Q: The target is a ribosomal protein eL8/eL30/eS12/Gadd45 domain-containing protein from the Terrabacteria group: MSIDKKDQILNLLGLATRARKIKTGEEIVISEMRRGNVKLVILSEDAAANVTKTIKNKCATYHVTLLTFATRFELGYAIGKESRVVLGIIDIGFSKKLKTMIHDFHEE

The starting binder is a nanobody, numbered sequentially rather than by an antibody scheme: EVQLVESGGGLVQPGRSLTLSCAASGFTLSLFEAGWYRQAPGKQRELVAAINAGVKVYADSVKGRFTISRDNAKNSIYLQMNSLRPEDTALYYCAAIFVVFGIEYWGQGTQVTVSS

Predicted structure:
Amino acid sequence: MSIDKKDQILNLLGLATRARKIKTGEEIVISEMRRGNVKLVILSEDAAANVTKTIKNKCATYHVTLLTFATRFELGYAIGKESRVVLGIIDIGFSKKLKTMIHDFHEE
Amino acid sequence: EVQLVESGGGLVQPGRSLTLSCAASGFTLSLFEAGWYRQAPGKQRELVAAINAGVKVYADSVKGRFTISRDNAKNSIYLQMNSLRPEDTALYYCAAIFVVFGIEYWGQGTQVTVSS
């Protein structure tokens, strides 16, 4: 079995979910950003243009880091859902590690 | 063959400490989410502590009393349990999880009983 950086990032999202440190759904994540609870937003690579524009604008407004990573099906599976386009990370420890891992993944 | 072997359980008085150990063989534990779960009679199995990629999490009921650690050279994780209470009585399991591949490896469990 070969385990790559993408797989490791997805597995960490699984732990964050079980620890109840992830919010999902465009409206829920935007609401939590407004409340100041979101430390990182992850947007799927395959998000529709209108969702991408909305999330980018909201992250800029509320000063939340936005990273693009994986397909909606990969994100969904990692957190025990069928499909998810937008994830909000509400814990600083998970957020810091995920930022580093995703940046390293994209540099390859 | 893949194995997780727990040790260190036992009968202790309230307020005392125990250290649980879990040794993995047949795979590299550091590539997995590794953790401790517990199940008391009549209750569902619950997460106690886990570590993945250097990030540690704890159940609220054990924060400040329990510490998870990993020793990569020994392919092992540990659970230091301080200030034990009767409600910590349970069968404690070591687990290694890689959700992307649908992999869950579980040990047989070690009994911790906290009683006068």
């Amino acid at each position: 079995m070969s385990i790559d950086k993408k797989d490791q990032i997805l597995n960490l999202l699984g732990l964050a979910t079980r620890a109840r440190k992830i919010k999902t759904g465009e409206e829920i994540v935007i609401s939590e950003m407004r409340r100041g609870n979101v430390k990182l937003v992850i947007l799927s690579e395959d998000a529709a243009a209108n969702v991408t524009k909305t999330i980018k604008n909201k992250c800029a407004t509320y000063h939340v880091t936005l990273l693009t990573f994986a397909t909606r099906f990969e994100l969904g599976y990692a957190i025990g859902k069928e499909s998810r386009v937008v994830l909000g990370i509400i814990d600083i420890g998970f957020s810091k590690k995920l930022k580093t891992m995703i940046h390293d993944f994209h540099e390859e | 063959e893949v194995q997780l072997v727990e040790s260190g359980g036992g009968l202790v008085q309230p307020g005392r400490s125990l250290t649980l150990s879990c040794a993995a063989s047949g795979f590299t534990l550091s590539l997995f989410e590794a953790g401790w779960y517990r199940q008391a009679p009549g209750k569902q199995r619950e997460l106690v502590a886990a570590i993945n990629a250097g990030v540690k999490v704890y159940a609220d009921s054990v924060k400040g009393r329990f510490t998870i650690s990993r020793d990569n050279a020994k392919n092992s994780i540990y659970l230091q349990m301080n200030s034990l209470r009767p409600e910590d009585t349970a069968l404690y399991y070591c687990a290694a999880i890689f959700v992307v591949f649908g992999i869950e490896y579980w040990g047989q469990g070690t009994q911790v009983t906290v009683s006068s």

Where does it sit?

A: On a mostly helical surface. In CDR1, E33 forms a salt bridge with target R18. CDR2 covers target L12, L15, F94 and K97, while CDR3 lies along the target's N-terminal stretch and hydrogen-bonds to its N11. All structures and effects on binding here are computed, not measured.

Q: If the binder acquires A53->W, which way does binding move?

A: Downward, most likely. A53 in CDR2 rests against target K97, and with tryptophan no reliable pose emerges. The ring may be too bulky here.

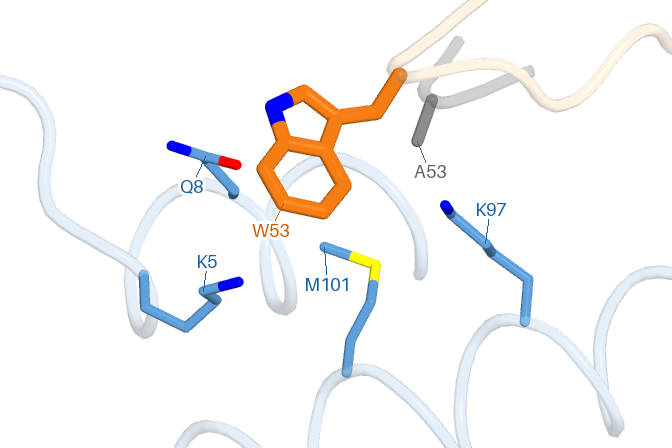
A53->W, with the old side chain gray, the new one orange, and target K5, Q8, K97 and M101 blue. In every panel, a dashed line is a polar contact in that particular model; the text follows the consensus of the predictions, so the two can differ.

Q: Tell me whether A50->F affects binding.

A: It seems to: predicted binding weakens sharply. A50 in CDR2 sits against target L15, and the mutant has no dependable placement, suggesting room for a methyl group but not a ring.

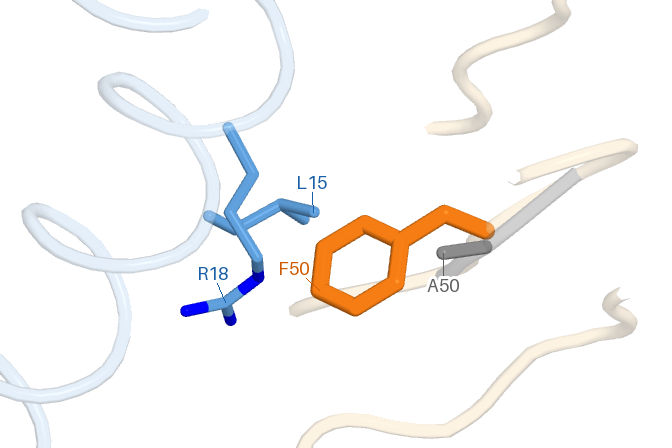
A50->F laid onto the earlier pose, beside target L15 and R18.

Q: What would you expect from E33->G, V55->L and I97->T together?

A: Weaker binding, likely. Glycine cannot keep the salt bridge to target R18, but V55 touches target F94 and K97, and I97's backbone bonds to target N11. Without a trustworthy new pose, the cause stays open.

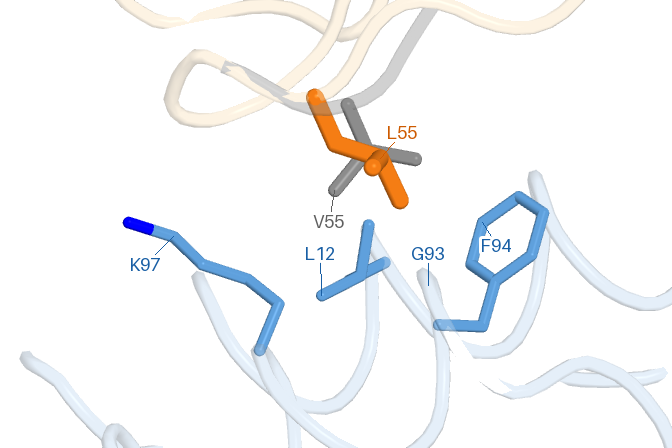
V55->L near target L12, G93, F94 and K97.

Q: Would you expect I103->L to loosen the hold?

A: No, the predicted hold is about unchanged. Both isomers lean on target M1 from CDR3. The starting design remains the incumbent.

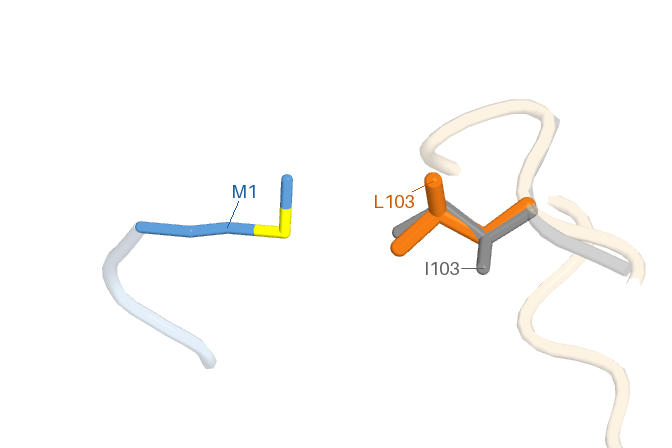
I103->L beside target M1.

Q: With N52->V, F101->Y and G102->Y, where does binding go?

A: Probably down. Originally N52 meets target L12, F101 meets target M1 and I3, and G102 grazes target Y77. The new pose is too uncertain for contacts to explain the decline.

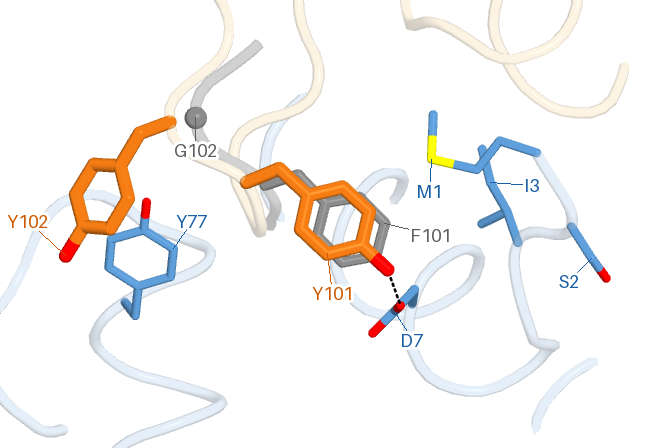
F101->Y and G102->Y near target M1, I3, D7 and Y77.

Q: Do V55->F and F101->R affect binding?

A: They seem to: predicted binding improves, making this the incumbent. F55 keeps valine's contacts with target F94 and K97 and adds target L12 and G93, plausibly filling that patch better. R101 gives up target M1 and I3 without finding a stable partner. V100 gains a backbone hydrogen bond to target N11 as I97 loses one. Neither mutation can take sole credit.

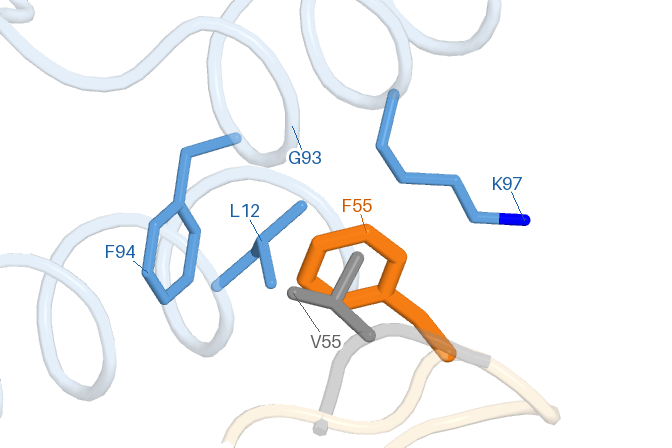
V55->F beside target L12, G93, F94 and K97.

Q: What should I expect from A50->L with F55->I?

A: Expect weaker binding. L50 still touches target L15, while I55 keeps target F94 and K97 but loses L12 and G93. Crowding at 50 or thinner coverage at 55 could be responsible.

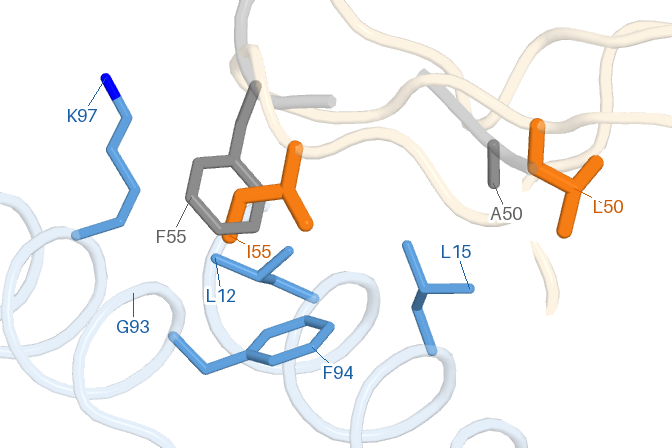
F55->I and A50->L with target L12, L15, G93, F94 and K97.

Q: Would A53->Q loosen the hold?

A: No, it is predicted to tighten it, and the mutation is kept. The incumbent's A53 has no consistent partner, whereas glutamine reaches target Q8. A slender, flexible polar chain may fit where tryptophan's rigid ring does not.

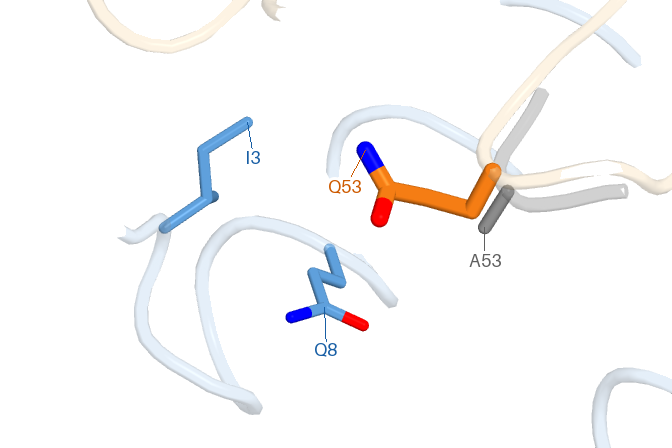
A53->Q near target I3 and Q8.

Q: Suppose the incumbent acquires L31->N, N52->L and F98->Y. Which way does binding move?

A: Strongly upward, most likely, and all three carry forward. Position 31 trades packing on target M1 for a backbone hydrogen bond to target Q8. L52 settles against target N11 and L12, which asparagine only brushes. In CDR3, Y98 keeps target N11, leaves target I3 and hydrogen-bonds to target D7. Q53 also gains a backbone bond to target K97. The gain may be shared among them.

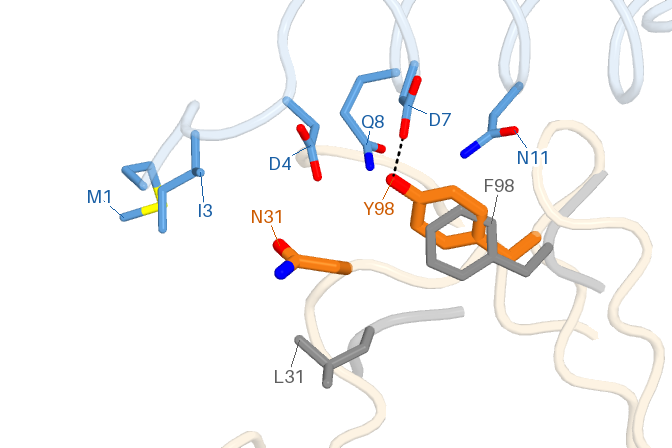
F98->Y and L31->N with target M1, I3, D7, Q8 and N11.

Q: Tell me whether E33->M with R101->Y matters.

A: It seems to: modelled binding weakens greatly. Methionine touches target L15 and R18 but cannot form the salt bridge, and framework Y37 loses its hydrogen bond to that arginine. Y101 bonds to target D7, which R101 only skims, yet that apparently cannot compensate.

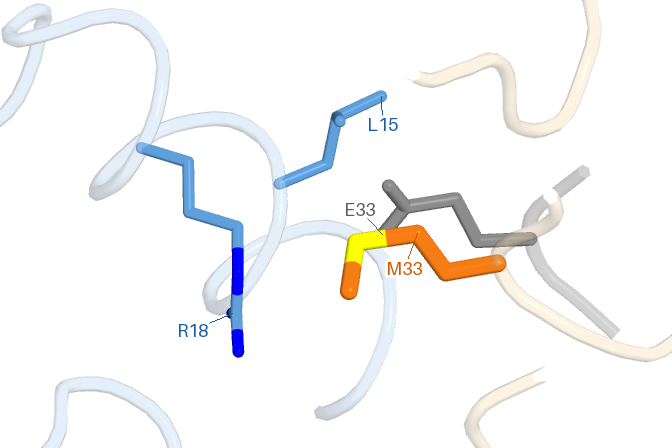
E33->M beside target L15 and R18.

Q: What would you expect from N31->D, F55->V and R101->L?

A: Weaker binding, probably. D31 retains the backbone bond to target Q8, V55 exchanges target G93 for L12, and L101 finds no lasting contact. Losing the ring may matter, as may a more negative charge near target D7.

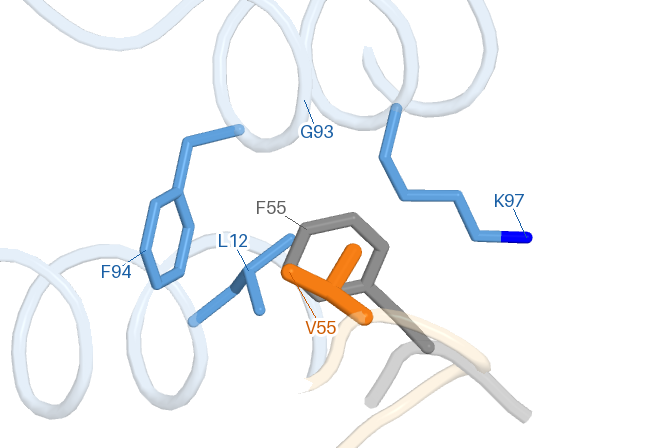
F55->V with target L12, G93, F94 and K97.

Q: Would N31->D with Y98->V loosen the hold?

A: Yes, the predicted hold loosens greatly. The hydrogen bonds from 31 to target Q8 and from 98 to target D7 disappear, and both residues contact target M1 instead. Valine presumably lacks the reach and polarity to replace tyrosine, though D31 may contribute.

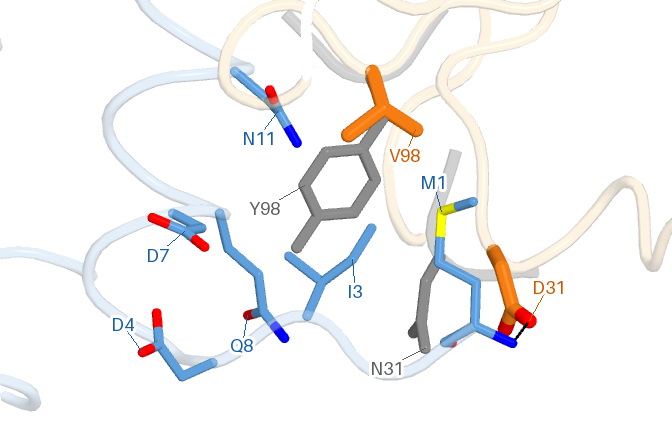
Y98->V and N31->D near target M1, D7, Q8 and N11.

Q: Where would Q53->L, I97->W and V100->N take binding?

A: Far downward, most likely. L53 touches target Q8 and M101 but loses the backbone bond to target K97. W97 abandons target R18, and Y37 loses its bond there. N100 gains a hydrogen bond to target D7 but drops the backbone bond to target N11. These effects cannot be separated here.

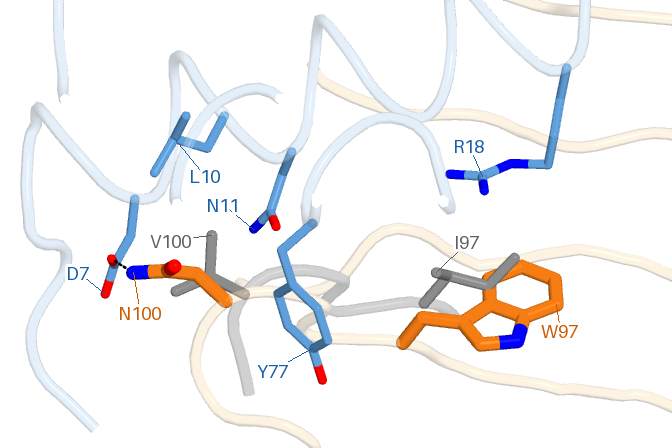
V100->N and I97->W with target D7, L10, N11, R18 and Y77.

Q: Does R101->I alone affect binding?

A: It seems to: computed binding weakens. Arginine only grazes target D7, and isoleucine only grazes target Y77, so direct contacts explain little. N31 and Q53 lose their backbone bonds to the target, hinting that a positive charge near its acidic residues steadies the pose.

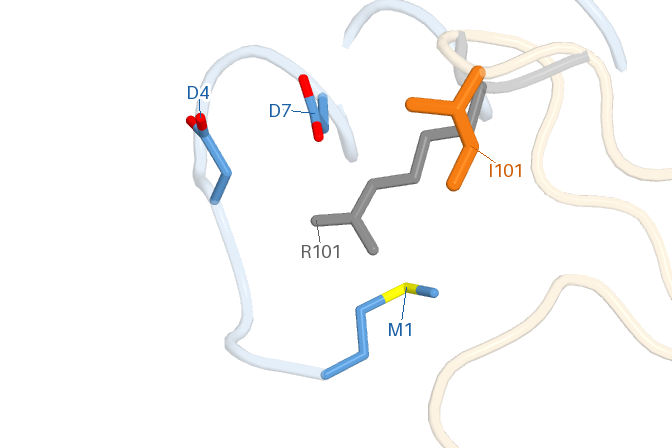
R101->I near target M1, D4 and D7.

Q: What would you expect from Y98->F?

A: Expect weaker binding. Phenylalanine still meets target N11, but without the hydroxyl it loses the bond to target D7 and touches target I3 instead. The backbone bonds from N31 and Q53 go too. This single change suggests that the hydroxyl itself helps.

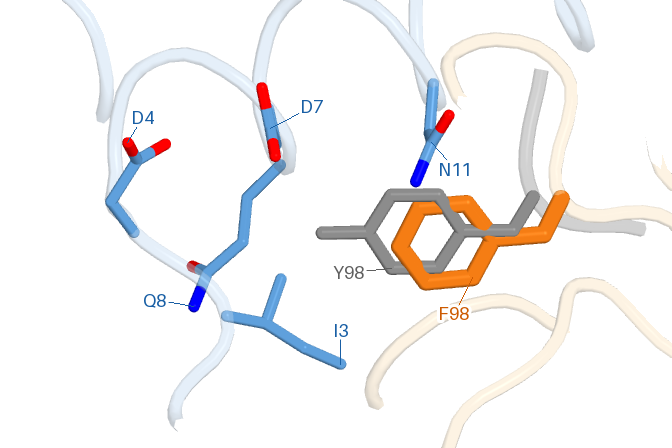
Y98->F beside target I3, D7, Q8 and N11.

Q: Would you expect I97->E to loosen the hold?

A: Yes, severely, in the prediction. Isoleucine lies against target R18. Glutamate might seem a natural partner for arginine, but it makes no stable contact, and Y37, L47 and A50 lose interactions with target R18, A19 and L15, respectively. Nonpolar support for the arginine may matter more than a second acid.

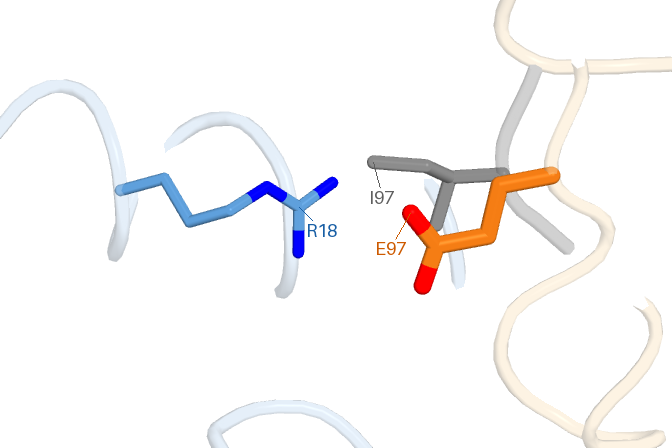
I97->E beside target R18.

Q: If the incumbent acquires G102->A, which way does binding move?

A: Probably nowhere. Either residue only brushes target Y77, so the methyl seems to add little, and the incumbent stays.

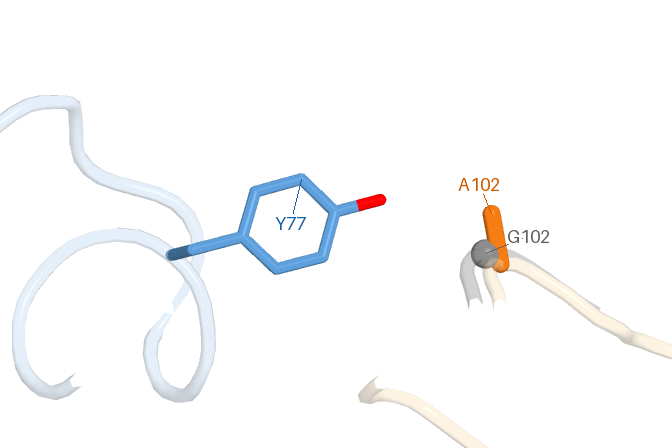
G102->A beside target Y77.

Q: Which design comes out best overall?

A: The one carrying L31->N, N52->L, A53->Q, V55->F, F98->Y and F101->R. It has a confidently modelled interface and is predicted to bind far better than the start: EVQLVESGGGLVQPGRSLTLSCAASGFTLSNFEAGWYRQAPGKQRELVAAILQGFKVYADSVKGRFTISRDNAKNSIYLQMNSLRPEDTALYYCAAIYVVRGIEYWGQGTQVTVSS

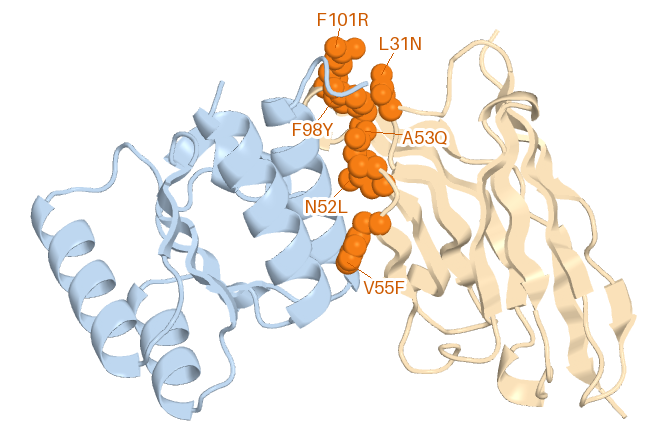
The whole final complex, with the target pale blue, the binder pale orange and side chains that differ from the start as orange spheres.

Q: So what does this target want from a binder?

A: The predictions favor surrounding target R18 with an acid at 33, a hydrogen-bonding Y37 and an aliphatic I97. Across target L12, L15 and F94, they favor a small A50, nonpolar L52 and V57, and an aromatic F55, although the evidence at 52 and 55 comes only from combined mutations.

Along target D7, Q8 and N11, they favor Y98's hydroxyl, a flexible polar Q53, and backbone hydrogen bonds from N31, V99 and V100, with arginine preferred over isoleucine nearby at 101. Conservative changes at 102 and 103 make little difference. They disfavor large rings at 50 and 53, an acid at 97, losing the hydroxyl at 98, and combinations that remove E33's salt bridge.